# A nanobody on the helical face of a receiver domain

The nanobody covers one face of a helix and a neighbouring loop on its target, a cyclic-phosphate processing Receiver domain-containing protein from Oscillospiraceae. CDR2 sits at one end of the helix, CDR1 and framework residues lie along it, and CDR3 reaches across to the loop.

Target: MKLFLDDIRNEPSGYVLVRSFEDCIFELGTKDYDTVSLDYSLGERFTGLDVLKWMVRNNKFPKSLNIHSTHSYGRSEMAYYIHTHFPKGYLFTMGAAK

Starting nanobody: QVQLQESGGGLVQAGGSLRLSCAASGSDFEIVAMGWYRQAPGKQRELLASIDDDDIIIYADSVKDRFTISRDNAKNTVYLQINSLKPEDTAVYYCNSLVLSENGLARFYWGQGTQVTVSS

Predicted starting complex, target first:
């Protein structure tokens, strides 16, 4: 299954859409998603970075992770968070979800 | 491929300062961010600071008021000014770069590291 987190934009074909942090972690906690694409800004106090923190806290890492945000600060912060805190050698992409 | 070369480390007395430099070289690459890590003996590497291609800067809380990251006009050399040094700042300091491939794959490259030793 493929999960797409964005508070404004619609998902690409084949993705399940969630529009909030809380709905995102509910889906991640209750279903098996092998592909996840995250935005940074969610129009709330939580961001896509908080989803990454949840993944580390719960030791749940998708096979394929993408950051589709165009927010310069947020995407860099998320990238360095993955590099620092995810399993060594973990691969991810940045750009449009495919 | 990106190659990173750190310089500027050394021995310094507590309260002193150093300026670390990291030059990026290579071909057919787009660096989207560069950063500094350090690793003290027996500890994990920790992110200290990063600067992206829009000059957006992130600092670790532990160093925010003592360290300053900056970049040259060509955006291929980054600097870390480290002030008010303490013995606990003794570590190998590593430069790191974030590069995107043509398919959007994020890759991180490391320098060899430069030793900073702070005597009490």
């Amino acid at each position: 299954m493929k999960l797409f987190l964005d508070d404004i934009r619609n998902e690409p074909s084949g993705y399940v859409l969630v529009r909030s942090f809380e709905d995102c972690i509910f889906e991640l906690g209750t279903k098996d998603y092998d592909t996840v694409s995250l935005d940074y800004s969610l129009g709330e106090r939580f961001t896509g970075l908080d989803v990454l923190k949840w993944m580390v806290r719960n030791n749940k890492f998708p096979k394929s992770l993408n950051i589709h945000s165009t927010h310069s600060y947020g995407r860099s912060e998320m990238a360095y968070y993955i590099h620092t805190h995810f399993p060594k050698g973990y691969l991810f992409t940045m750009g449009a979800a495919k | 491929q990106v190659q990173l070369q750190e310089s500027g480390g050394g021995l310094v007395q507590a309260g002193g300062s150093l300026r670390l430099s990291c030059a990026a070289s290579g071909s057919d690459f787009e660096i989207v961010a560069m950063g500094w890590y350090r690793q003290a003996p027996g500890k994990q590497r920790e992110l200290l600071a990063s600067i992206d291609d829009d000059d957006i800067i992130i600092y670790a809380d532990s160093v925010k008021d003592r360290f300053t990251i900056s970049r040259d006009n060509a955006k291929n050399t980054v600097y870390l000014q480290i002030n008010s040094l303490k013995p606990e700042d003794t570590a190998v300091y590593y430069c790191n770069s974030l590069v995107l491939s043509e398919n959007g794959l994020a890759r991180f490259y490391w320098g060899q590291g430069t030793q900073v030793t702070v005597s009490s």

Both the structures and the binding effects are computed, not measured, and could be mistaken. Numbering is sequential along each chain and follows no antibody scheme. Each round edits the best design so far, which we call the reference.

## CDR3 against the loop and helix

With threonine in place of Gly104, the binder is expected to bind less tightly. Either residue makes a backbone hydrogen bond with target Met94. Binder Leu98 gains contact with that methionine, but binder Asn96 loses its hydrogen bond to target His83. Perhaps the branched threonine restricts a CDR3 conformation that glycine allows.

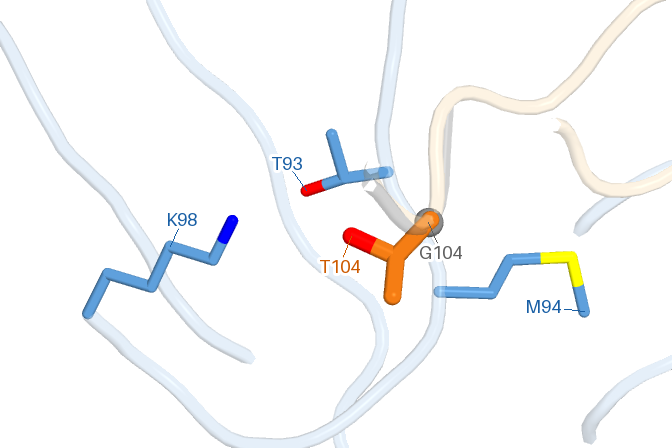
Threonine (orange) in place of Gly104 (gray), with target Thr93, Met94 and Lys98 in blue. These views use one predicted model apiece and draw its polar contacts as dashes; the text goes by what most predictions agree on, which may be fewer bonds.

As for valine in place of Phe108, predicted binding suffers. The phenylalanine ring spans target Ala79, Tyr80 and His83 on the helix and Phe92 on the loop. Valine reaches only Ala79 and His83, and binder Tyr37 lets go of target Tyr80 and its hydrogen bond to Thr84. Valine seems too short to bridge helix and loop.

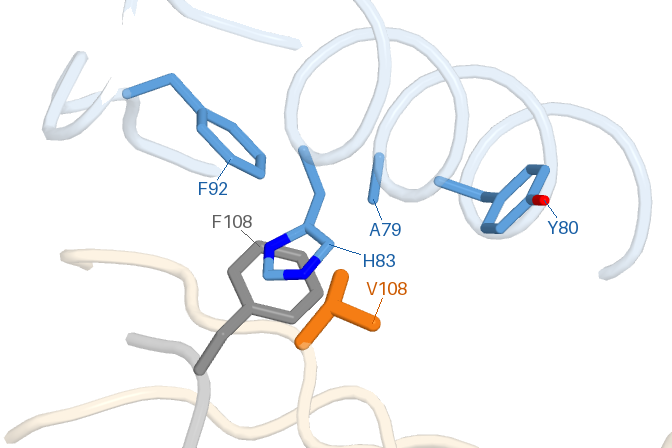
Valine in place of Phe108, with target Ala79, Tyr80, His83 and Phe92.

## CDR1 and CDR2 along the helix

When introduced into this binder, asparagine in place of Asp52 improves predicted binding. The CDR2 aspartate hydrogen-bonds to target Ser76; asparagine keeps that bond and adds bonds to the side chain and backbone of target Ser72. The likely reason is that an amide can donate hydrogen bonds as well as accept them. This design becomes the reference.

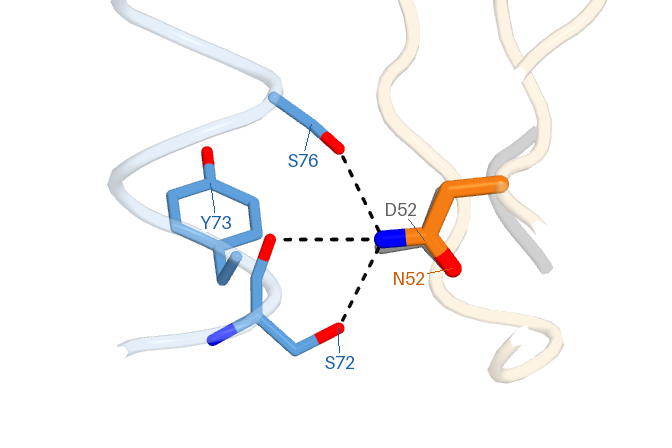
Asparagine in place of Asp52, with target Ser72, Tyr73 and Ser76.

For this binder, histidine in place of Ala33 is predicted to hinder binding severely. The CDR1 alanine rests against target Tyr80, whereas histidine only grazes target Ser76. Binder Tyr37 also loses its hold on target His83 and Thr84, suggesting that a ring cannot fit here without disturbing the framework contacts.

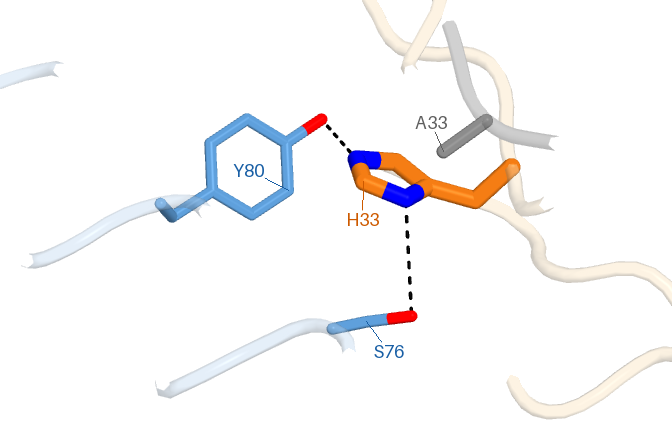
Histidine in place of Ala33, with target Ser76 and Tyr80.

With isoleucine in place of Ser50, the modelled interaction is reinforced. Both residues touch target Tyr80, but isoleucine offers its ring more nonpolar surface, which probably accounts for the gain. Binder Leu98 now meets the same tyrosine. The reference carries Ile50 forward alongside Asn52.

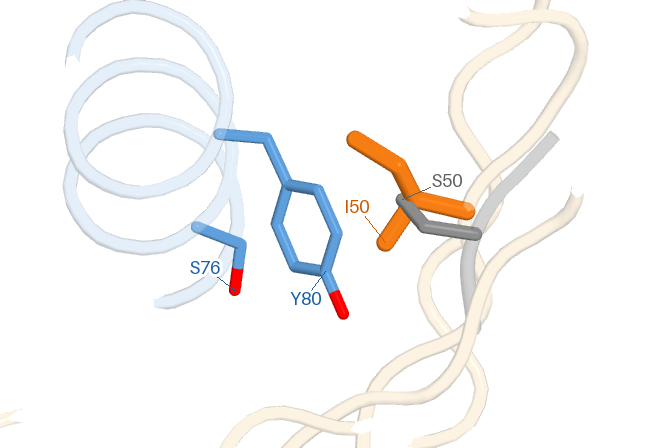
Isoleucine in place of Ser50, with target Ser76 and Tyr80.

## Around target Tyr80 and His83

With leucine in place of Phe108, the binder is expected to bind far less tightly. Leucine retains target Tyr80 and His83 but misses Ala79 and Phe92, and binder Tyr37 and Asn96 come away from His83. New CDR3 contacts with target Leu91 and Met94 apparently cannot compensate.

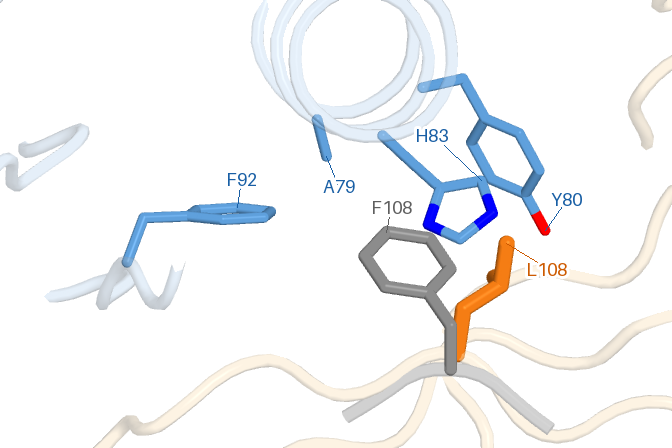
Leucine in place of Phe108, with target Ala79, Tyr80, His83 and Phe92.

In the case of methionine in place of Phe108, predicted binding suffers. Like leucine, it keeps target Tyr80 and His83 and gives up Ala79 and Phe92. Its flexibility, or a new packing contact between binder Asn96 and target Tyr80, might explain why it costs less than leucine.

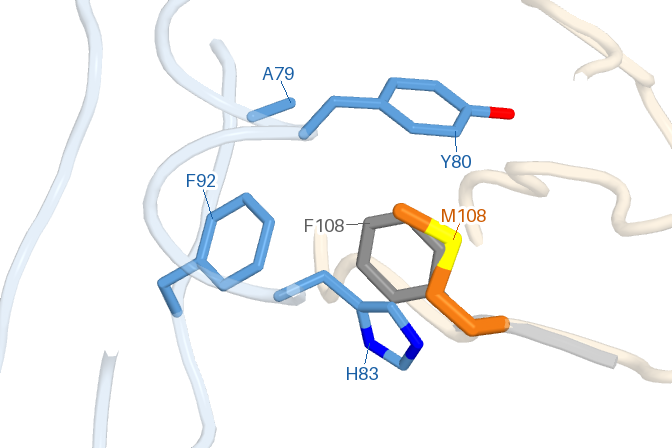
Methionine in place of Phe108, with target Ala79, Tyr80, His83 and Phe92.

Introduced into the reference, isoleucine in place of Phe108 greatly impairs computed binding. Again only target Tyr80 and His83 stay in reach, and binder Asn96 loses its bond to His83. Hydrophobicity alone seems insufficient without the ring's flat, extended shape.

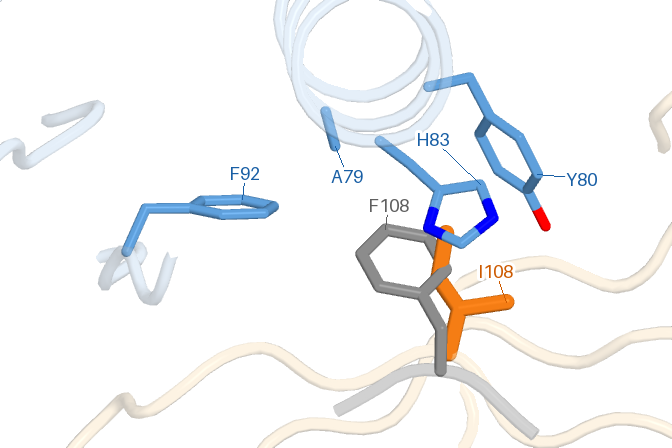
Isoleucine in place of Phe108, with target Ala79, Tyr80, His83 and Phe92.

For this binder, tyrosine in place of Ile50 is expected to hinder binding badly. Tyrosine keeps target Tyr80, adds Ser76 and hydrogen-bonds to the backbone of Glu77. However, binder Ile58 loses target Ser76 and Glu77, and binder Leu98 loses Tyr80. The larger side chain appears to win its contacts at the expense of the surrounding packing.

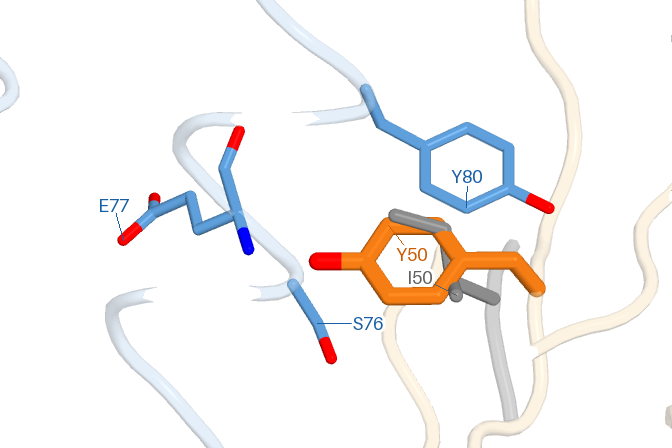
Tyrosine in place of Ile50, with target Ser76, Glu77 and Tyr80.

With serine in place of Phe108, the predicted interaction is severely undermined. Of the ring's partners on the target, only His83 remains. So small and polar a residue presumably leaves the space between helix and loop unfilled.

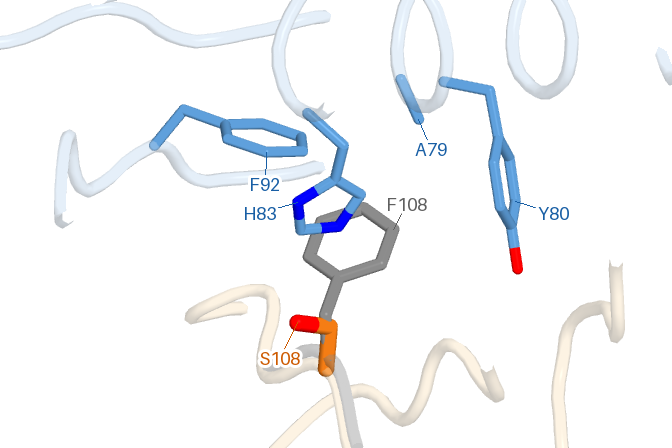
Serine in place of Phe108, with target Ala79, Tyr80, His83 and Phe92.

With threonine in place of Phe108, the binder is expected to bind much less tightly. It too touches only target His83, so its extra methyl group recovers none of the packing against Ala79, Tyr80 or Phe92.

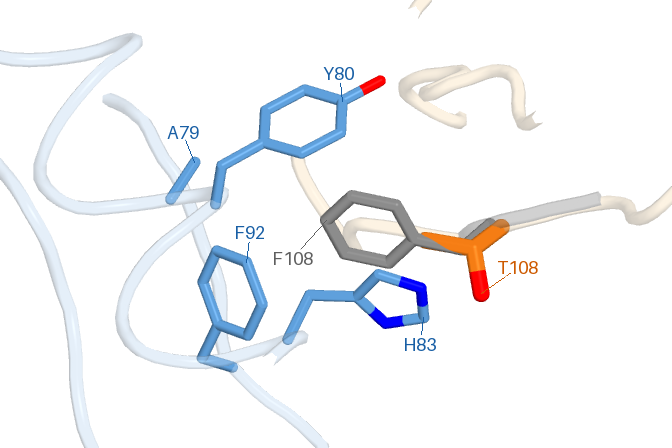
Threonine in place of Phe108, with target Ala79, Tyr80, His83 and Phe92.

As for methionine in place of Asn96, modelled binding suffers heavily. In the reference, this CDR3 asparagine hydrogen-bonds to target Tyr80 and His83. Methionine cannot replace those bonds and finds no lasting contact, while binder Ala33, Tyr37 and Ile58 also lose interactions. A new salt bridge from binder Asp53 to target Arg75 does not rescue the design.

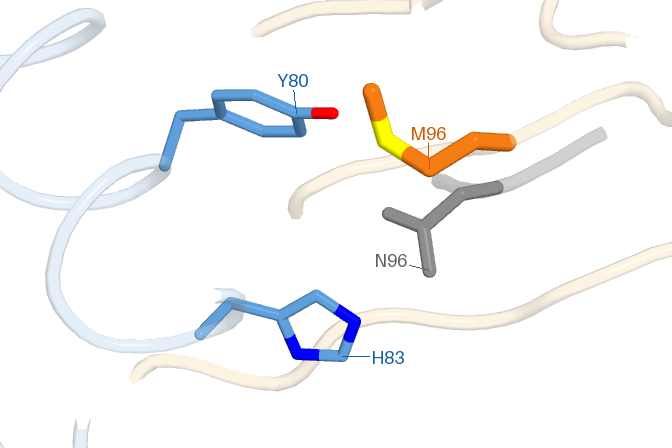
Methionine in place of Asn96, with target Tyr80 and His83.

When introduced into this binder, aspartate in place of Ile50 sharply impairs predicted binding. The nanobody shifts, and the aspartate hydrogen-bonds to target Ser72 instead of covering Tyr80. Binder Ala33 also leaves Tyr80, and binder Tyr37 loses its packing with target His83 and its bond to Thr84. Burying a charge against an aromatic ring is probably too costly.

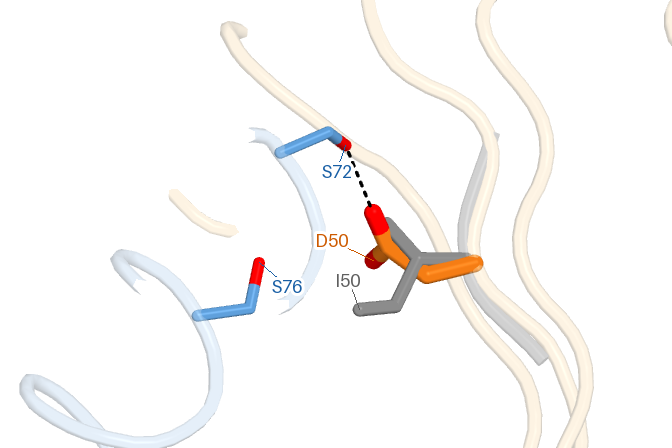
Aspartate in place of Ile50, with the old binder laid onto the new pose and target Ser72 and Ser76 drawn.

## The CDR3 tip and CDR1

For this binder, isoleucine in place of Asn103 is predicted to be roughly neutral. Asparagine only brushes target Thr93, and isoleucine brushes Thr93 and Lys98, so this position probably contributes little. Binder Phe108 loses contact with target Ala79 at no evident cost. The reference keeps Asn103.

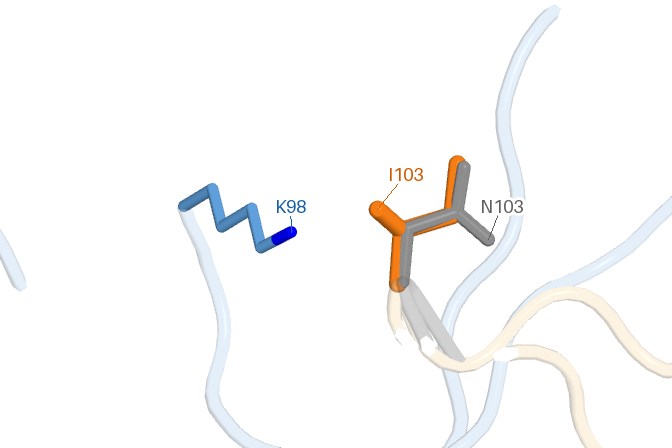
Isoleucine in place of Asn103, with target Lys98.

With tryptophan in place of Met34, the computed interaction is essentially undisturbed. Neither residue does more than skim target Tyr80, consistent with a side chain that usually points into the nanobody core. The backbone of binder Gly35 gains a hydrogen bond to Tyr80, while some packing on target His83 and Ser76 is lost. The reference keeps Met34.

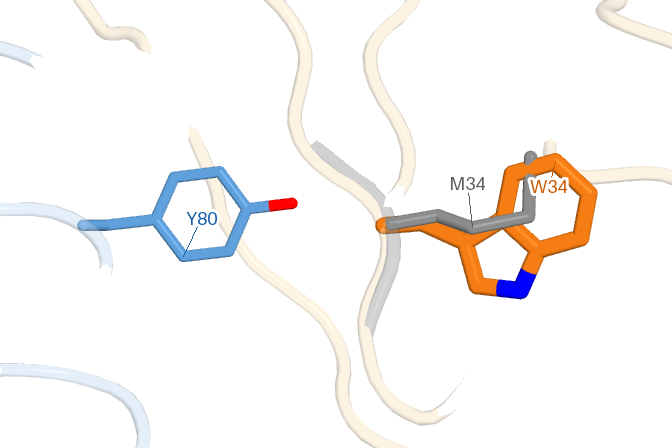
Tryptophan in place of Met34, with target Tyr80.

## The base of CDR3

With asparagine in place of Phe108, the binder is expected to bind far less tightly. The amide lies against target His83 and hydrogen-bonds to it, but that seems a poor exchange for the packing against target Ala79, Tyr80 and Phe92.

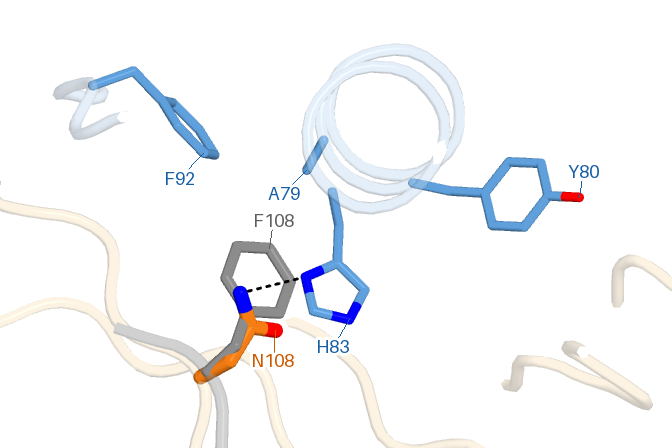
Asparagine in place of Phe108, with target Ala79, Tyr80, His83 and Phe92.

In the case of aspartate in place of Leu98, predicted binding suffers greatly. Leucine lies against target Tyr80, but the edited nanobody cannot be placed reliably on the target, so we have no new contacts to read. A charge in this nonpolar patch is a plausible cause, though only a guess.

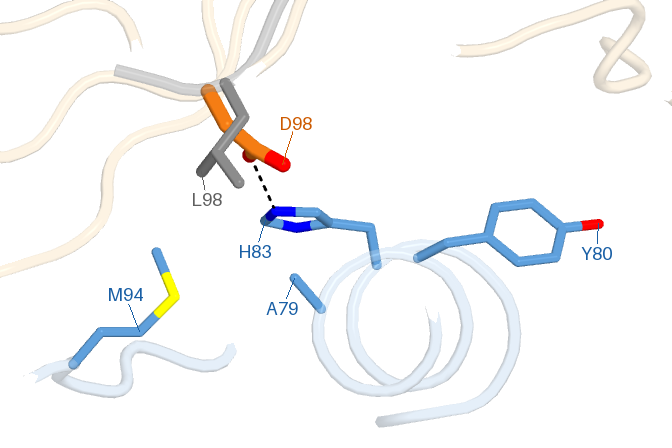
Aspartate in place of Leu98, with target Ala79, Tyr80, His83 and Met94.

## The whole interface

The best design has asparagine in place of Asp52 and isoleucine in place of Ser50. It is predicted to bind far better than the starting nanobody, and its interface is modelled with confidence.

Final nanobody: QVQLQESGGGLVQAGGSLRLSCAASGSDFEIVAMGWYRQAPGKQRELLAIINDDDIIIYADSVKDRFTISRDNAKNTVYLQINSLKPEDTAVYYCNSLVLSENGLARFYWGQGTQVTVSS

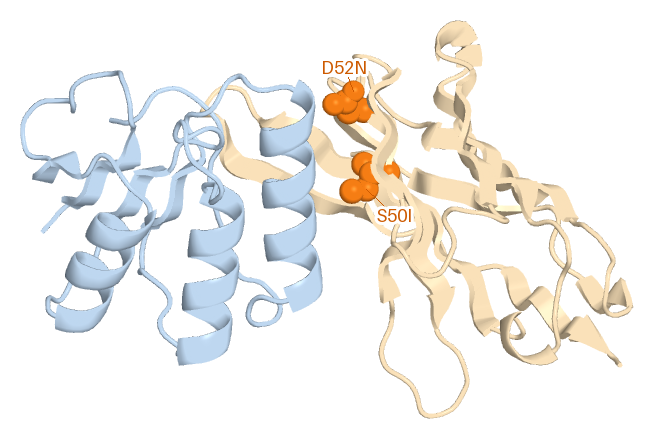
The whole final complex, with the target pale blue, the binder pale orange and the changed side chains, Ile50 and Asn52, as orange spheres.

The predictions favor a binder that closely surrounds target Tyr80, with a small residue at binder position 33, a medium-sized aliphatic one at 50 and leucine at 98. At 108 they favor phenylalanine, the only residue tried there that reaches target Phe92 as well as the helix. Amides suit the polar sites: binder Asn52 for target Ser72 and Ser76, and binder Asn96 for target Tyr80 and His83.

Framework Tyr37 is never edited, but its contacts slip in several weaker designs and look worth preserving. Glycine is preferred to threonine at binder position 104, while 34 and 103 each tolerate the edit tried. The predictions argue against bulky rings at 33 or 50, negative charge at 50 or 98, and giving up either the amide at 96 or the ring at 108.